A nanobody against the flagellar protein FliL

The target was the flagellar protein FliL from Methylomarinum. All structures and changes in binding described here were estimated by computation, and none was tested by experiment.

Target sequence: MLLLIIAGGVAVFFIKDKSVLKGDGSEALGQQAHADENAEATAQEFIYYELEQPLRVNFPKGSSANLIEIRVAFLVDHEEAEEALEKHEPMIINNLLMTISAAGADKLKLTEGKNELRAKILEETGKVMKKMTGKNAVKEIFFTAFVMQ

Starting nanobody (VHH): QVQLVESGGGSVQAGGSLRLSCAASGSLSSMSALAWFRQAPGKGREGVAVIFMKELYADAVKGRFTISQDNAKNTLYLQMNSLKPEDTAMYYCAAIENPRRGRNIMSSSSYDYWGQGTQVTVSS

The two are predicted to dock like this:
């Protein structure tokens, strides 16, 4: 299991734990920093990323609430995933607004509806991350604010 | 503004259990993240368990350790079961009011309030 690593070694640090395997000969050069003596106890990463803007949705007249405001934060498992979230945040926000609107006020007042929304947001954001970066790195989703009026 | 004091460390044989406590002088409920870190000799501090909206654990301790909070006692706990020699370390309680965007909440640099630590030694 070695490998590799090295170099512009920042990227190498992100994956050296289990798949420091080799796949590509181009990684063989260079900077075989010996962080690998510590690699079997690689620190777990939960990188915090809160969307810059709250998600606000108005509901149709007659709904059990007029407005919802949700702040969403993610935990991702490496720095490139956090960077991808930042880069694609406008598209992620737009998709989440449509998802919240489709869920509807009545459901979102219930704990089960909030859990379903959290799961849907995790799924949709994971799909975007997989499409943009090749893998789904989203570990957790939190609502850091959830207000219905 | 919060002072943290750990207790409950000690020596135990492998397979044993310990429960660490972290008493706070200010309100723990005002903190959005509460954590236990550990530092083995010659190593940096590493995150062990965090309460941030839910309980999060390092892979090395999942299933063996449980973090919990008792707001009535203003105390954070770490229940450690099935202890292994590699769990030997100084254990620290830590807290922060709000994590900063882009920071690893398992990284010690993300936390502002720290206790002095309590030693856990696990013999084989």

Residues are numbered sequentially along each chain, not by an antibody scheme. In the starting model, the binder's CDR3 ran alongside a target strand and the loop preceding it, with Gly102 and Arg103 pairing backbone to backbone with target Tyr48, and Ile105 with target Phe46. Binder Arg101 formed salt bridges with target Glu52 and Glu89. CDR2 covered a largely nonpolar surface made of target Phe46, Tyr48, Leu75 and Phe142, while binder Lys54 paired with target Glu140. This design was the first lead, and each step made substitutions in the lead of the time.

Step 1. Ser30Asp + Met53Phe altered a CDR1 serine with no lasting target contact and a CDR2 methionine resting on target Phe142. Predicted affinity was about the same, and the starting design remained the current lead. Binder Phe53 reached target Thr144 as well as Phe142, while the aspartate found no steady partner. The wider contact brought no net benefit in this pairing.

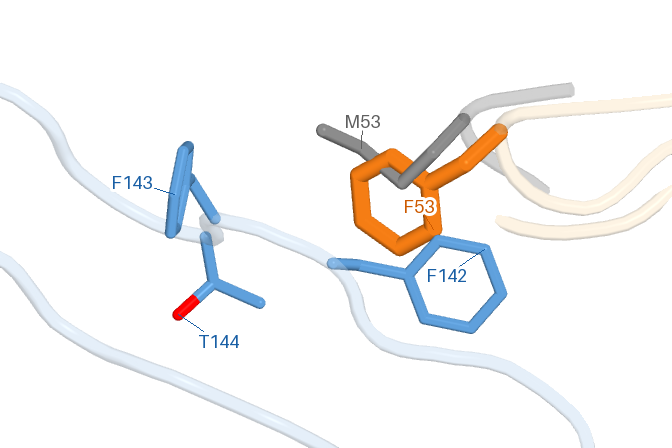
Met53Phe beside target Phe142 and Thr144, with the old side chain in gray, the new one in orange and target residues in blue. Dashes in these pictures mark polar contacts in a single prediction; only those that persist from model to model count as bonds in the text.

Step 2. Tyr57Ile + Pro99Arg replaced a CDR2 tyrosine that grazed target Gln44 and Phe46 and a CDR3 proline that grazed target Tyr48. The pair was expected to enhance affinity and was carried forward. In a shifted pose, the arginine lay against target Tyr48, hydrogen-bonded to it and formed a salt bridge with target Glu50, whereas the isoleucine stayed peripheral. Fuller contact with that tyrosine was a plausible cause, though neither substitution was tried alone.

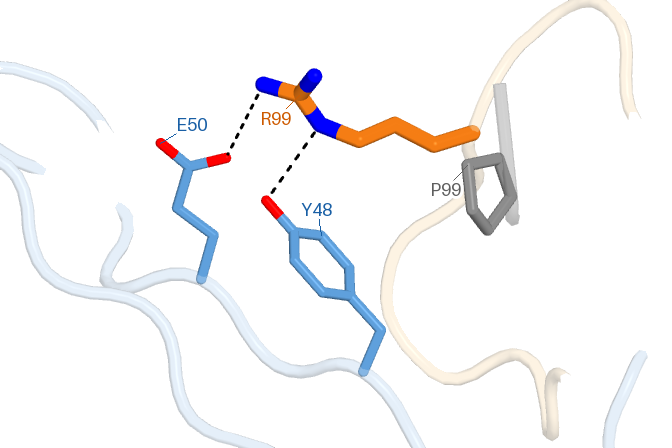
Pro99Arg near target Tyr48 and Glu50, with the old binder superimposed on the new pose.

Step 3. Leu56Tyr + Ile105Val changed residues that both lay against target Phe46 and Leu75, the leucine also meeting target Glu140. The variant was expected to be a weaker binder than the current lead. The tyrosine kept the leucine's partners, but the shorter valine no longer reached target Leu75, and binder Phe52 and Lys54 left target Phe142 as the pose shifted. Poorer coverage of the nonpolar surface may have been responsible.

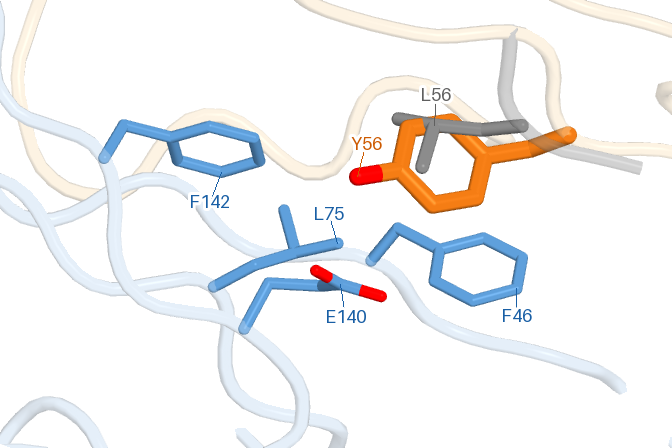
Leu56Tyr among target Phe46, Leu75, Glu140 and Phe142.

Step 4. Lys54Asn + Arg100Val exchanged the lysine that paired with target Glu140 and leaned on target Phe142, along with an arginine that only brushed target Tyr48. This was expected to reduce affinity greatly. The complex could not be modeled with confidence, so no new contacts could be assigned. Loss of the salt bridge was a reasonable suspicion, since asparagine is short and uncharged.

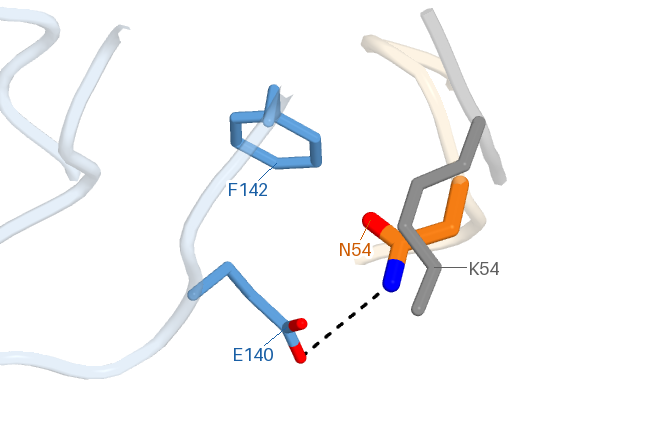
The Lys54Asn site with target Glu140 and Phe142.

Step 5. Leu56Arg + Arg99Val replaced the leucine on target Phe46, Leu75 and Glu140 and the arginine on target Tyr48 and Glu50. Little change in affinity was expected, and the current lead stood. Binder Arg56 formed a salt bridge with target Glu140, while neighboring CDR2 residues lost packing. The valine retained only nonpolar contact with target Tyr48. Either gains and losses canceled, or the polar bonds at binder position 99 mattered little.

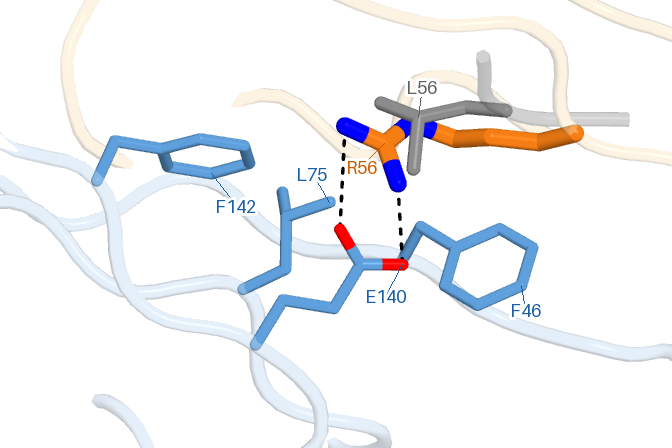
Leu56Arg among target Phe46, Leu75, Glu140 and Phe142.

Step 6. Arg101Ile + Gly102Ile altered adjacent CDR3 residues. Besides its salt bridges, the arginine had hydrogen-bonded to target Tyr49 and the backbone of target Glu50, and the glycine had paired with target Tyr48. A weaker binder was expected. The nanobody took a different pose in which the backbone pairing survived, but Ile101 merely rested on target Tyr49 and Glu82. A hydrocarbon side chain probably could not replace the arginine's polar network in this acidic region.

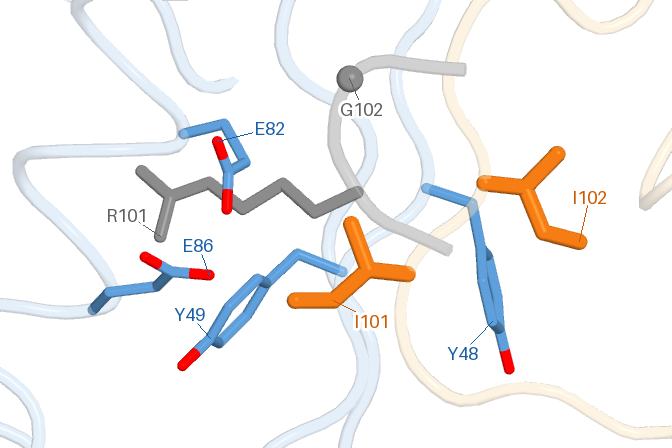
Arg101Ile + Gly102Ile near target Tyr48, Tyr49, Glu82 and Glu86, with the old binder superimposed on the new pose.

Step 7. Asn104Ser + Ser109Tyr changed an asparagine that lay against target Glu45 and Ile47 and bonded to the backbone of target Phe46, plus a serine with no stable partner. Together they were expected to reduce affinity. Binder Ser104 kept the hydrogen bond but lost the packing, and binder Leu56 and Met106 also gave up contacts. The tyrosine's new bond to the backbone of target Glu37 apparently did not compensate.

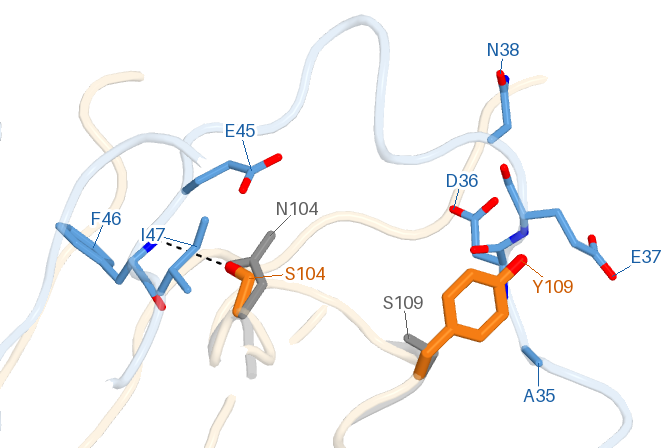
Asn104Ser + Ser109Tyr near target Glu37, Glu45, Phe46 and Ile47, with the old binder superimposed on the new pose.

Step 8. Met53Phe + Arg99Ile replaced the methionine, which by now touched target Phe142 and Thr144, and the arginine on target Tyr48 and Glu50. The result was expected to be a stronger binder and became the current lead. The phenylalanine kept the methionine's partners, the isoleucine lay against target Tyr48, and the backbone of binder Gly102 gained a hydrogen bond to target Glu82. The salt bridge to target Glu50 thus appeared dispensable. Nonpolar packing on the target's aromatic rings may have improved, but step 1 cautioned against crediting the phenylalanine alone.

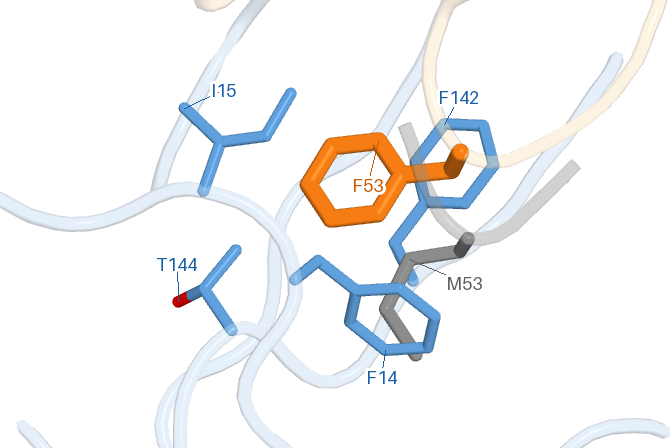
Met53Phe with target Phe14, Ile15, Phe142 and Thr144.

Step 9. Phe53Leu + Asn98Gln exchanged the ring on target Phe142 and Thr144 and an asparagine without persistent target contact. Affinity was expected to fall. In a different pose, the leucine reached only target Phe142, and the glutamine remained unengaged. The smaller side chain seemed less able to span this patch.

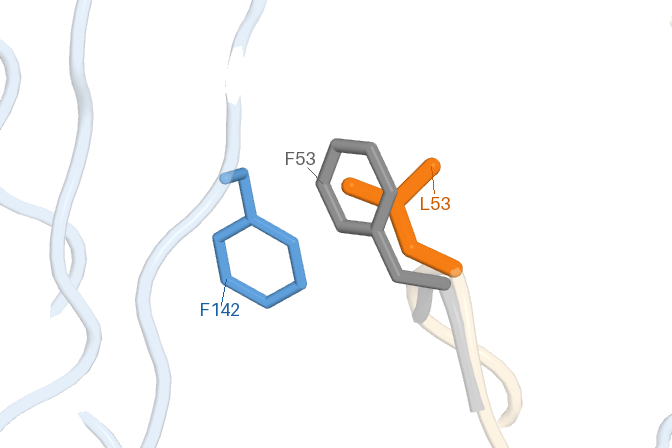
Phe53Leu beside target Phe142, with the old binder superimposed on the new pose.

Step 10. Ile57Val + Gly102Ala changed an isoleucine that skimmed target Gln44 and the glycine whose backbone bonded to target Tyr48 and Glu82. These substitutions were expected to reduce affinity. The alanine touched target Tyr49, but the glycine's hydrogen bonds were gone, suggesting that even a methyl group could disturb the fit of the loop against the strand.

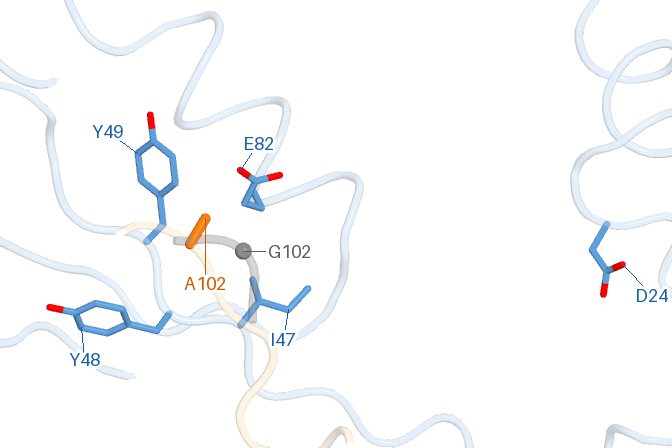
Gly102Ala near target Ile47, Tyr48, Tyr49 and Glu82.

Step 11. Arg100Met + Ile105Val replaced the arginine at the fringe of target Tyr48 and the isoleucine on target Phe46 and Leu75. The variant was expected to bind more weakly. The methionine stayed marginal, and the valine kept its backbone pairing but again fell short of target Leu75. This repetition of step 3 suggested that isoleucine's extra carbon supplied useful packing.

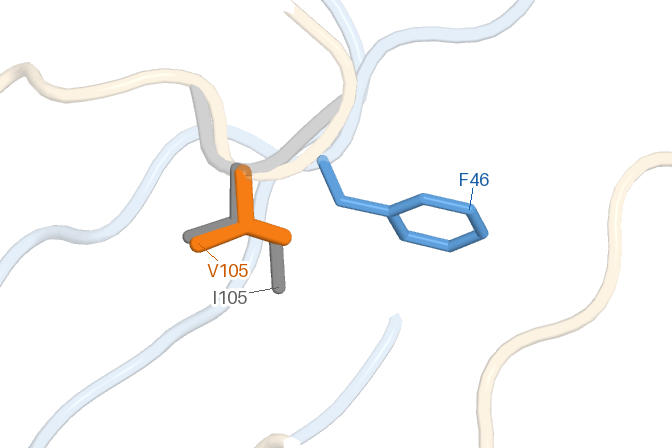
Ile105Val beside target Phe46, with the old binder superimposed on the new pose.

Step 12. Phe52Leu + Asn98Glu altered a CDR2 ring lying against target Tyr48, Leu75 and Phe142, together with the unengaged asparagine. The pair was expected to enhance affinity, and the variant became the current lead. The new leucine held target Tyr48 and Phe142, binder Leu56 took over target Leu75, and binder Met106 gained target Glu45. The glutamate made no steady contact, and the bond from binder Gly102 to target Glu82 lapsed. Easier packing of CDR2 was possible, but the contacts did not clearly explain the gain.

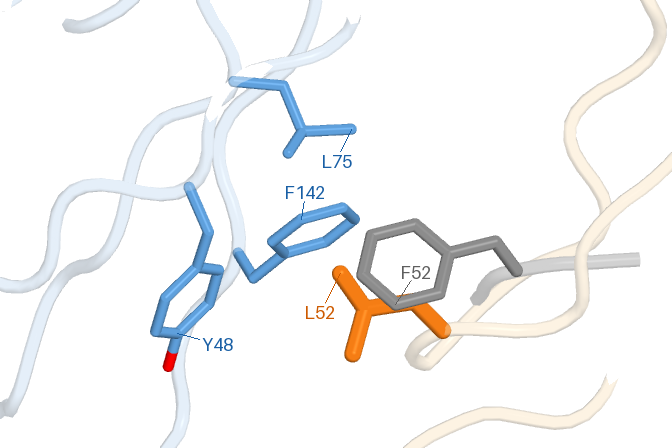
Phe52Leu among target Tyr48, Leu75 and Phe142.

Step 13. Arg101Lys + Arg103Ser changed the arginine bonded to target Tyr49, Glu50, Glu52 and Glu89 and another whose backbone paired with target Tyr48. The expected result was a weaker binder. The serine preserved the pairing. The lysine formed salt bridges with target Glu52 and Glu86 but lacked the hydrogen bonds to target Tyr49 and Glu50. Charge alone seemed insufficient, perhaps because arginine's broad guanidinium group can bond in more directions.

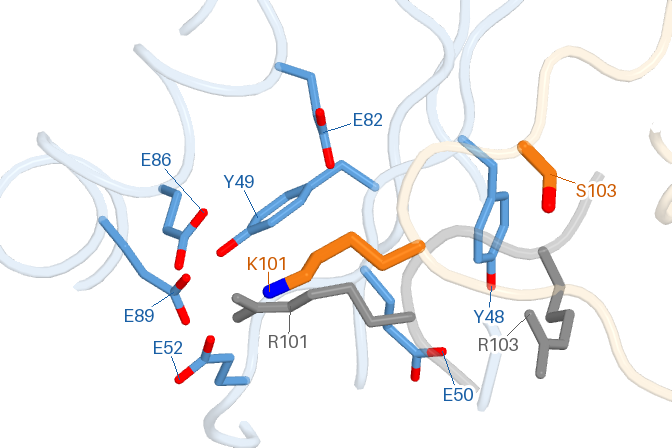
Arg101Lys + Arg103Ser near target Tyr48, Tyr49, Glu50, Glu52, Glu86 and Glu89.

Step 14. Gly102Asp + Ser107Ile replaced the glycine paired with target Tyr48 and a serine lacking a regular partner. This was expected to reduce affinity. The aspartate kept the backbone bond but brought its negative charge close to target Glu82 and Glu86, making repulsion a likely cost. The isoleucine found no lasting contact, and binder Asp59 lost a hydrogen bond and packing with target Gln44.

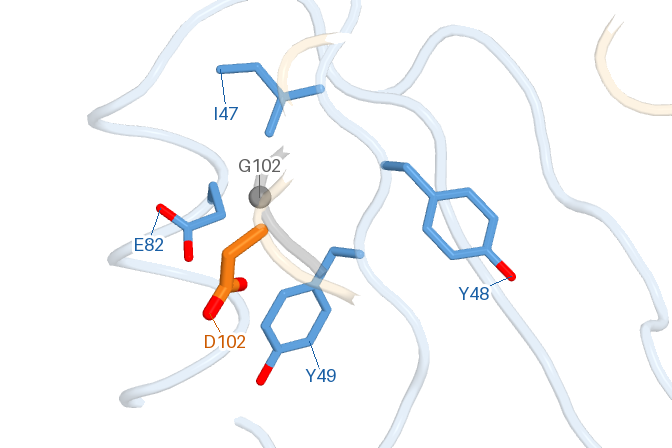
Gly102Asp near target Ile47, Tyr48, Tyr49 and Glu82.

Step 15. Lys54Asn + Arg101Phe exchanged the lysine paired with target Glu140 and the arginine paired with target Glu52 and Glu89. A far weaker binder was expected. The asparagine touched only target Phe142 and the phenylalanine only target Tyr48, leaving neither position with a salt bridge. Lys54Asn had also accompanied the large loss in step 4, which implicated the lysine without isolating its share.

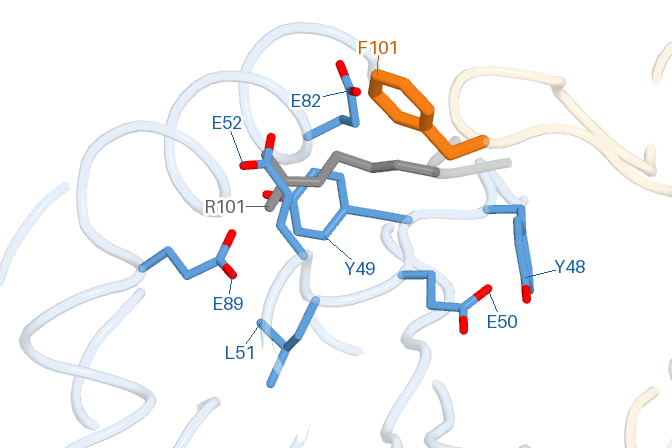
Arg101Phe near target Tyr48, Tyr49, Glu50, Glu52 and Glu89.

Step 16. Phe53Tyr + Gly102Tyr changed the ring on target Phe142 and Thr144 and the glycine paired with target Tyr48. Lower affinity was expected. Binder Tyr53 kept the same partners, whereas binder Tyr102 settled against target Ile47 and Glu82 and lost its backbone pairing. Binder Asn104 also lost its bond to target Phe46, so disruption of CDR3 was the likelier cause.

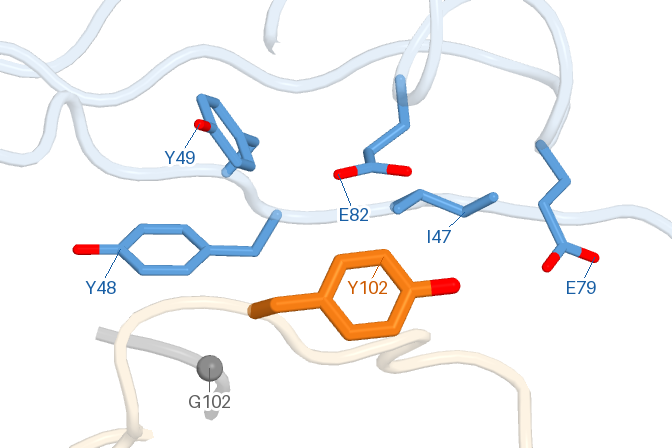
Gly102Tyr near target Ile47, Tyr48, Tyr49 and Glu82.

Step 17. Phe53Ile + Ser107Arg replaced the same ring on target Phe142 and Thr144 and the unpartnered serine. The pair was expected to reduce affinity. The arginine gained a salt bridge with target Glu45, but the isoleucine, like the leucine in step 9, missed target Thr144. The added charge pair apparently did not offset the smaller packing surface.

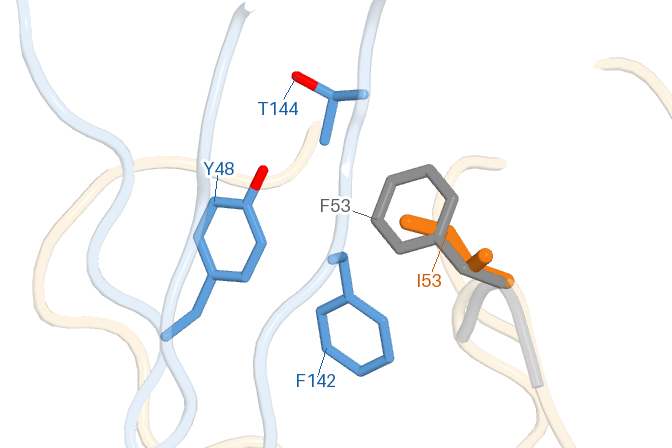
Phe53Ile near target Tyr48, Phe142 and Thr144.

The best design was the lead from step 12, carrying Phe52Leu + Met53Phe + Tyr57Ile + Asn98Glu + Pro99Ile. It was expected to be a far stronger binder than the starting design, and its interface was modeled with confidence.

Final nanobody: QVQLVESGGGSVQAGGSLRLSCAASGSLSSMSALAWFRQAPGKGREGVAVILFKELIADAVKGRFTISQDNAKNTLYLQMNSLKPEDTAMYYCAAIEEIRRGRNIMSSSSYDYWGQGTQVTVSS

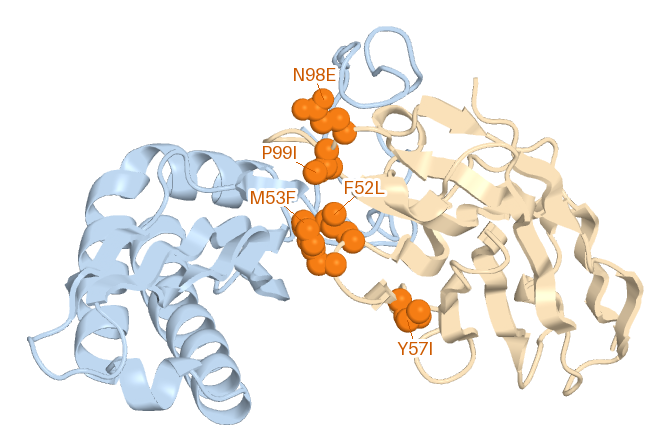
The whole final complex, with the target in pale blue, the binder in pale orange and the side chains that differ from the start as orange spheres.

Because substitutions always came in pairs, the preferences of single positions remained inferences. In CDR3, the predictions favored backbone pairing with target Phe46 and Tyr48, supported by glycine at binder position 102, asparagine at 104 and an isoleucine at 105 long enough to reach target Leu75. They also favored long, positive side chains facing the target's glutamates, namely binder Lys54 at target Glu140 and binder Arg101 at target Glu52 and Glu89.

Over target Tyr48, Leu75, Phe142 and Thr144, the favored binder surface was nonpolar, with leucines at 52 and 56, phenylalanine at 53 and isoleucine at 99, where no charge seemed necessary. The predictions disfavored binders with leucine or isoleucine at 53, serine at 104, valine at 105, or any of the side chains tried at 102, where an acidic one also faced like charges. Every variant that replaced binder Arg101 fared worse, even with lysine, and the largest predicted losses came in those that gave up binder Lys54.